Substitutions in an antibody Fv against a YCII-related protein

The site on this YCII-related domain-containing protein from Pseudomonadota posed a mixed chemical problem. Aromatic and aliphatic side chains lay beside acidic residues and exposed backbone, so a binder had to cover nonpolar surface without stranding polar groups.

Target sequence: MQFLCACYYDLDAFARFQPEDFKKLGEICAPHDARLKASGKVSLIGSLSLPNDFRTLRAQKNGAVTDEPGPYEQTRQPFGAFFIVEAENMDEAVRIARLHPGTHLGDMMAGGIEIRPIESLERL

Starting Fv: VH: EVQLVQSGAEVKKPGESLKISCKGSGYTSTSSWLGWVRQMPGKGLEWMGIITSYDLKARYSPSFQGQVTISADKSITTAYLQWSSLKASDTAMYYCARLSREYDEIRLHWGQGTLVTVSS VL: DIVMTQTPLSSPVTLGQPASISCRSSQSSFSALFVINLYWLQQRPGQPPRLLIYEISKRYSGVPDRFSGSGAGTDFTLKISRVEAEDVGVYYCMQMFGYHITFGGGTKVEIK

Structure prediction before any mutation:
């Protein structure tokens, strides 16, 4: 089974990082980034741009489409990264996702990972 | 052609307030940020802070937090850099810079600079 | 604190000879989180900076092919294959890591 893991981060907390925060960030992220990649269970990893680079299209009642800068919903923890996990079930997917740096930054910035089973995947 | 036009040179005394501007034109993207850069006489470039178009929120480098205010109109057509009380050490050239992502190309444009001189 | 260490501080070169400028970042990228974006800027005497290279190695529109960027991890290089008189000025690396933007100290390129 494949699982889409969506990562959300408090970018304002990140923007306020001081020198000691960057040192701690490196100490936490480097081993977890390496372990996630070495797991053999992750098929894709993506790091996303800042929310000011996002565009959101919304369908309107009259058949028009609006095109606005920014994320789909305003949030303190915008969507910032994703990865796809190959796992037998959700419990294994959760164990693999725990390797991601985003689950180890709770003292420095709020965030989390939402793990969604992929029910259908089509390659064109 | 993208253009960033900054307000003219300023000569000020310590303790005075100041607001300088950066007006942009000629760009097609609605997704961008605009930032301010200080260059002290004979020195390198220093990042002061950024404002993003989608939320109009300013974010400052630690060295400039609480020292200046960055603001913009709703479309980031014009951005501003403000001091409530100038110091002689604020004497510098100030540049605005606008970054946008258009397709797969990064675009980074610079204003002509605003010279601020603060002396008694 | 993110520090961009840029070397050399001054690079006097003979016309037509190569120049090489290095930047080192104190912060690594983490592809499972945020990556570092790296840019090279040129500031000619009396002018504002202008973009030369974005995303480590991509030349900006209108930049001559004698300029090239390379690097990985924390180490980045700008090369000018044959320095021309118009290349005189100060060169800066610029790093973006989220909202954190940092410049190197600059390298003055001049004709000897």
């Amino acid at each position: 089974m494949q699982f889409l893991c969506a990562c959300y981060y408090d970018l304002d907390a990140f923007a306020r990082f001081q020198p000691e925060d960057f040192k701690k960030l490196g100490e936490i992220c480097a081993p977890h980034d390496a372990r996630l990649k070495a797991s053999g269970k992750v098929s894709l990893i993506g790091s996303l741009s800042l929310p000011n680079d996002f565009r959101t299209l919304r369908a309107q009642k009259n058949g028009a489409v609006t095109d606005e800068p920014g994320p789909y919903e305003q949030t303190r923890q915008p969507f910032g990264a994703f990865f796809i996990v190959e796992a037998e079930n959700m419990d294994e997917a959760v164990r693999i996702a725990r390797l991601h740096p985003g689950t180890h930054l709770g003292d420095m910035m709020a965030g989390g990972i939402e793990i969604r089973p992929i029910e259908s995947l089509e390659r064109l | 052609e993208v253009q960033l036009v900054q307000s003219g040179a300023e000569v000020k005394k310590p303790g005075e307030s100041l607001k300088i501007s950066c007006k942009g034109s000629g760009y097609t993207s609605t997704s961008s940020w605009l930032g301010w850069v200080r260059q002290m006489p004979g020195k390198g470039l220093e990042w002061m802070g950024i404002i993003t178009s989608y939320d109009l929120k300013a974010r400052y480098s630690p060295s400039f937090q609480g020292q200046v205010t960055i603001s913009a109109d709703k479309s980031i057509t014009t951005a501003y850099l403000q001091w409530s009380s100038l110091k002689a050490s604020d004497t510098a050239m100030y540049y605005c810079a606008r970054l946008s992502r258009e397709y797969d190309e990064i675009r980074l444009h610079w204003g002509q600079g605003t010279l601020v001189t603060v002396s008694s | 604190d993110i520090v961009m260490t840029q070397t050399p501080l001054s690079s006097p070169v003979t016309l037509g000879q190569p120049a090489s400028i290095s930047c080192r970042s104190s912060q690594s990228s983490f592809s499972a989180l945020f990556v570092i974006n790296l840019y090279w800027l040129q500031q000619r005497p009396g002018q504002p900076p202008r973009l030369l290279i974005y995303e480590i190695s991509k030349r900006y529109s209108g930049v001559p092919d004698r300029f090239s960027g390379s690097g990985a991890g924390t180490d980045f290089t700008l090369k000018i294959s044959r320095v021309e008189a118009e290349d005189v000025g100060v060169y800066y690396c610029m790093q973006m890591f989220g909202y954190h933007i940092t410049f190197g100290g600059g390298t003055k390129v001049e004709i000897k």

Residues were numbered sequentially along each chain, not by an antibody convention. Binder residues are labelled heavy or light. All structures and binding effects were computed, and confirming them would take experiments. Each design was compared with the parent, the best design up to that point.

1. Heavy Y54F + light S31D ranked lower than the starting Fv, which remained the parent. Heavy F54 kept most of the tyrosine's packing, including target P51 and N52, but lost target P69. Light D31 replaced a hydrogen bond to target K37 with a salt bridge. It also lay near target D33, where repulsion may have offset that gain.

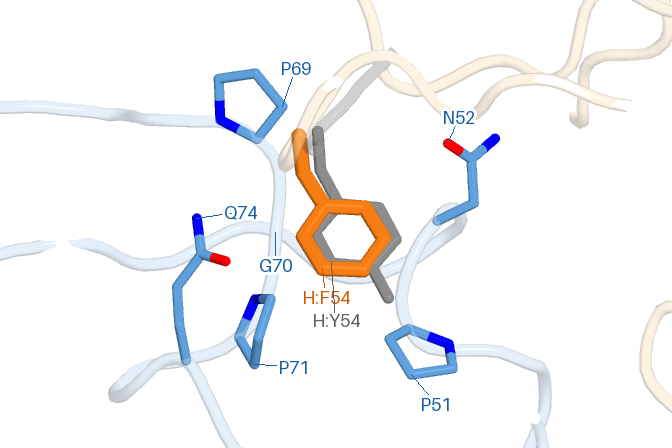
Heavy Y54F beside target P51, N52, P69 and Q74, with the old side chain gray, the new one orange and target residues blue. The close-ups each come from a single predicted structure, whose polar contacts are dashed; a bond that most other predictions lack is treated as absent in the text.

2. Heavy L99R + light L33F + light F34Y was predicted to stabilize the complex and became the parent. In CDR-H3, heavy R99 formed a salt bridge with target D53, where leucine had made no steady contact. In CDR-L1, light F33 extended the leucine's packing on target Y9 to F14, L25, L105 and M109, while light Y34 added target L50 and G80. Both charge pairing and fuller nonpolar burial plausibly contributed.

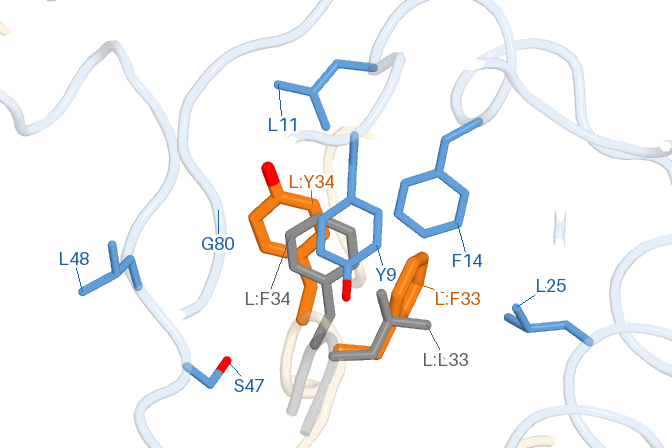
Light L33F + light F34Y with target Y9, L11, F14 and L25.

3. Light F33V + light H100L ranked below the parent and was dropped. Light V33 reached only target Y9 and C29, probably leaving the hydrophobic pocket underfilled. In CDR-L3, light L100 still touched target F14 but could not supply the histidine's hydrogen bonds to the backbone of target F14 and A15.

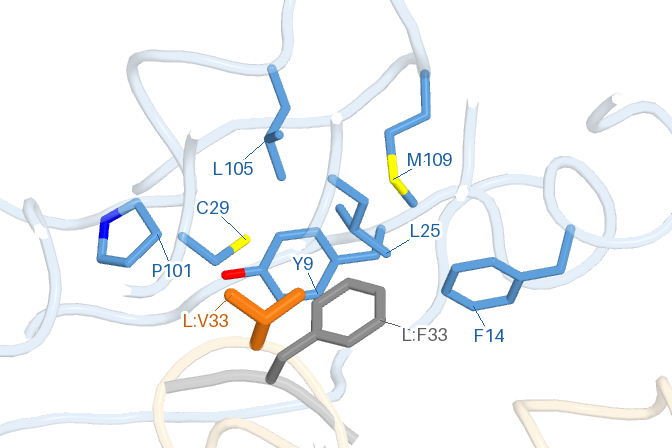
Light F33V among target Y9, F14, L25, C29 and M109.

4. With light V35T + light G98F + light H100Y, the design ranked higher, and all three substitutions were carried forward. Light T35 placed a hydrogen-bonding hydroxyl at target S47, which valine had only grazed. Light F98 lay against target L11, F14 and L50, apparently filling space that glycine had left open. Light Y100 retained packing on target F14 and a hydrogen bond to the target A15 backbone.

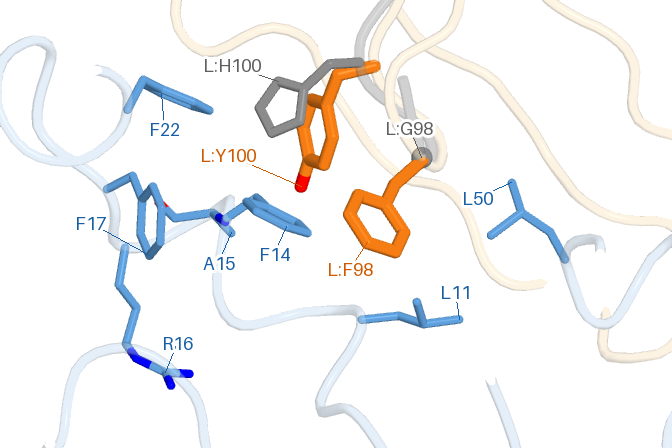
Light H100Y + light G98F near target L11, F14, A15 and L50.

5. Heavy Y54E + light Q27I + light F30L was predicted to destabilize the complex strongly, so the parent stood. In CDR-H2, heavy E54 retained only target N52 from the tyrosine's broad, proline-rich patch, a surface probably ill suited to a carboxylate. Light I27 lost the glutamine's hydrogen bond to the target F22 backbone, and light L30 no longer reached target G26.

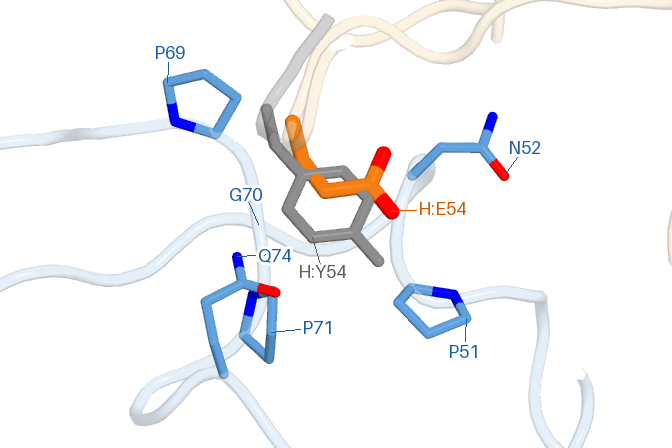
Heavy Y54E with target P51, N52, P69 and P71.

6. Heavy S29K + heavy S31L + light F30R ranked higher and replaced the parent. In CDR-H1, heavy K29 gained a hydrogen bond to the target D67 backbone, and heavy L31 rested on target N52 and P69, which serine had merely brushed. Light R30 gave up the phenylalanine's packing around target C29. The binder also shifted, gaining a salt bridge from heavy D55 to target R76 and losing one from heavy R59 to target D12, so the benefit could not be localized.

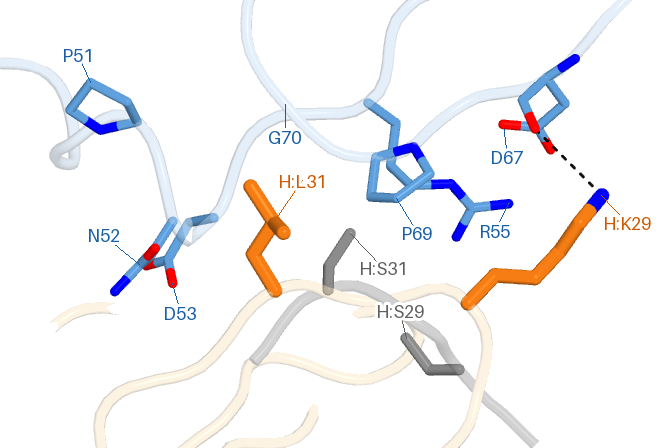
Heavy S31L + heavy S29K beside target N52, D67 and P69.

7. Heavy L31S + light T35V + light F98G, which restored starting residues, ranked far lower and was discarded. Heavy S31 still contacted target N52 and P69, but light V35 lost the hydrogen bond to target S47. Light G98 surrendered the ring's packing on target Y9, F14 and L50. These light-chain losses offered a likely explanation, although the salt bridge to target R76 also disappeared.

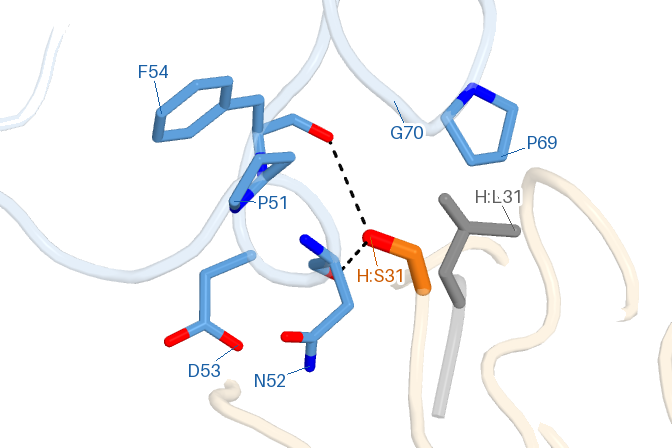
Heavy L31S near target P51, N52 and P69.

8. Light S29T + light F97L was predicted to stabilize the complex, and both substitutions were kept. Neither residue at light 29 touched the target steadily. Light L97 kept target F22 but lost L25, while the backbones of light D1 and light T35 gained hydrogen bonds to target P19 and S47, respectively. Contacts at the substituted positions did not explain the gain.

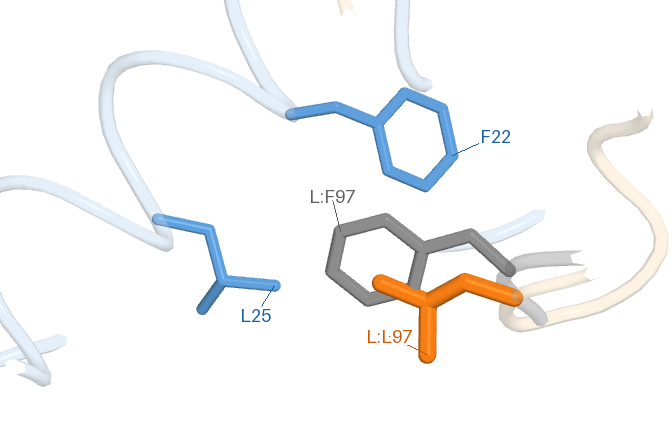
Light F97L with target F22 and L25.

9. Heavy K29S + heavy L31Y + heavy Y54P ranked about level with the parent, which was retained. Heavy K29 had little contact left to lose. Heavy P54 gave up target P51 and N52, whereas heavy Y31 extended the leucine's packing to target G70 and P71 and hydrogen-bonded to target Q74. One tyrosine may have compensated for removal of the other.

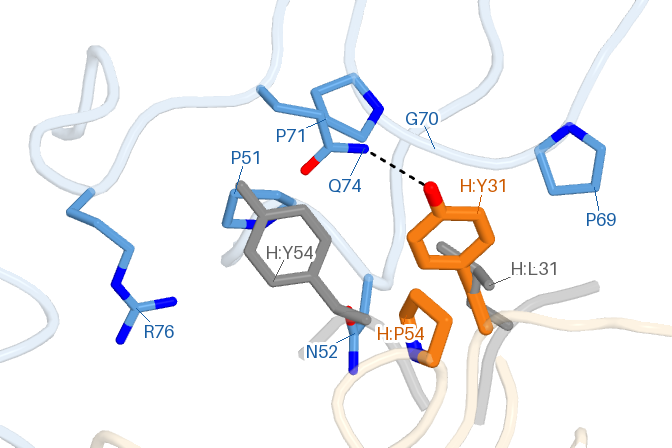
Heavy L31Y + heavy Y54P beside target N52, P69, P71 and Q74.

10. For light S31R + light F98Y, a large destabilization was predicted, and neither was kept. Light R31 exchanged the serine's hydrogen bond to target D33 for a salt bridge, while neighbouring light A32 lost its backbone hydrogen bond to target H100. Light Y98 held target Y9, F14 and L50 but lost F22. The bulky arginine may have disturbed its loop, and the added hydroxyl may have suited its nonpolar surroundings poorly.

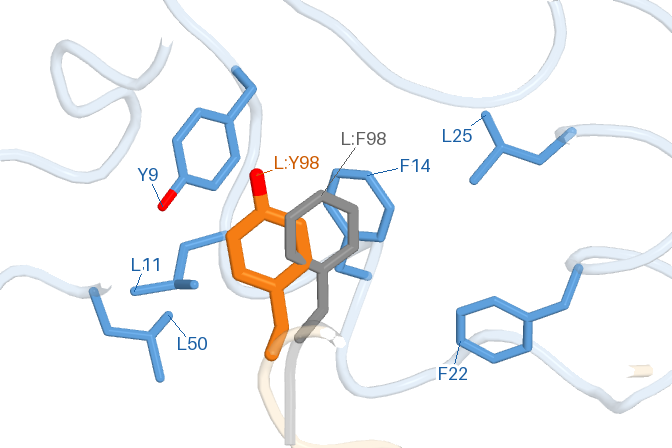
Light F98Y among target Y9, F14, F22 and L50.

11. Heavy Y54G + light Q27G + light F33W ranked far below the parent and was set aside. The glycines removed heavy-chain packing on target P51 and N52 and the light-chain hydrogen bond to the target F22 backbone. Despite its size, light W33 lost the phenylalanine's contacts with target F14, L25 and P101, suggesting a poorer fit to the pocket.

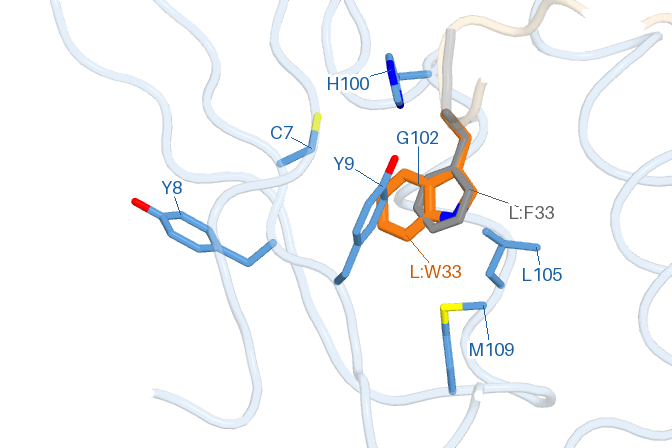
Light F33W with target C7, Y9, L105 and M109.

12. Heavy K57E + light F33L + light Y100L was predicted to destabilize the complex greatly, leaving the parent in place. Heavy E57 removed a positive charge near target R76 but formed no salt bridge. Light L100 touched target F22, as tyrosine had. Light L33 lost contacts including target C7, F14, L25 and M109, which probably outweighed any electrostatic relief.

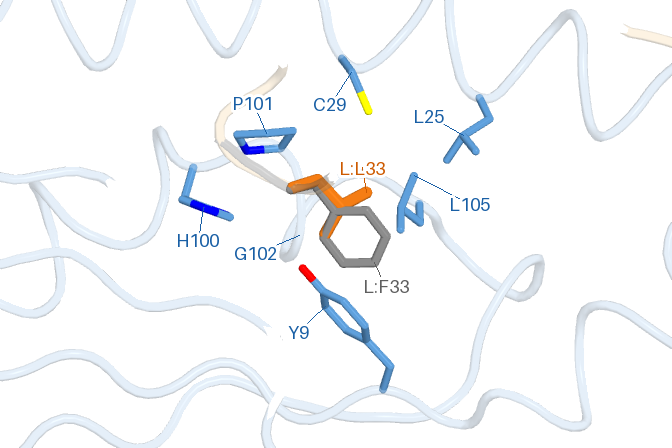
Light F33L near target Y9, L25, C29 and L105.

13. The design with heavy R59L + light S31H + light F98T ranked much lower and was not adopted. Heavy L59 settled against target A15, which arginine had only skimmed. Light H31, however, traded the hydrogen bond to target D33 for contact with target C29, and light T98 kept only target F14. Light F33 also lost target F14 and L25, suggesting that its fit depended on nearby residues.

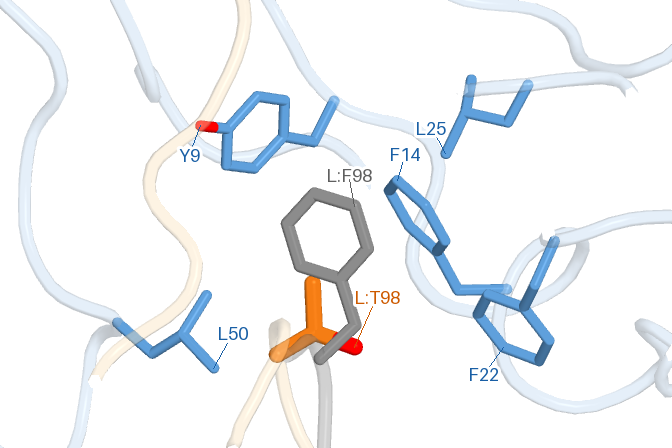
Light F98T beside target Y9, F14, F22 and L50.

14. Light S31L + light F33Y ranked lower, and the parent was unchanged. Light L31 lay against target C29, A30 and D33 without the serine's hydrogen bond. Light Y33 stayed in the pocket but lost target F14 and M109, and light A32 lost its hold on target H100. Missing hydrogen bonds or the cost of burying a hydroxyl could have accounted for the result.

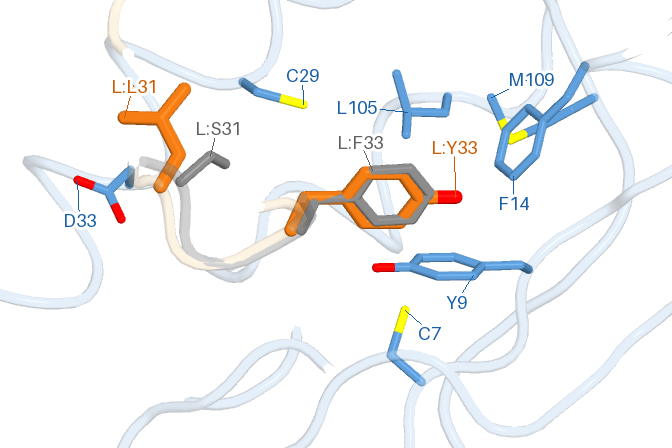
Light F33Y + light S31L among target Y9, F14, C29, D33 and M109.

Design 8 was the best overall, ranking far higher than the starting Fv with a confidently predicted interface. It carried heavy S29K + S31L + L99R and light S29T + F30R + L33F + F34Y + V35T + F97L + G98F + H100Y.

Final Fv: VH: EVQLVQSGAEVKKPGESLKISCKGSGYTKTLSWLGWVRQMPGKGLEWMGIITSYDLKARYSPSFQGQVTISADKSITTAYLQWSSLKASDTAMYYCARRSREYDEIRLHWGQGTLVTVSS VL: DIVMTQTPLSSPVTLGQPASISCRSSQSTRSAFYTINLYWLQQRPGQPPRLLIYEISKRYSGVPDRFSGSGAGTDFTLKISRVEAEDVGVYYCMQMLFYYITFGGGTKVEIK

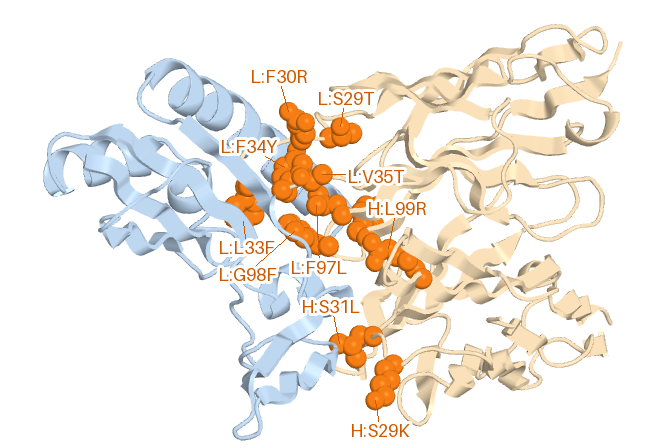
The whole final complex, with the target pale blue, the binder pale orange and side chains that differ from the start shown as orange spheres.

Because substitutions were always made in groups, preferences at single positions remained inferences. The predictions favored phenylalanine at light 33, in the pocket lined by target Y9, F14, L25, L105 and M109, and at light 98, against target Y9, F14, F22 and L50. Around these rings they favored small hydrogen-bonding side chains, with light S31 at target D33 and light T35 at target S47. On the heavy chain, they favored arginines at 99 and 101 facing target D53, aspartate at 55 facing target R76, and coverage of target P51, N52 and P69 by heavy L31 and Y54. Changes to avoid were smaller, larger or hydroxylated side chains at light 33, small or hydroxylated ones at light 98, bulky or charged ones at light 31, and removal of the heavy 54 ring without a replacement nearby.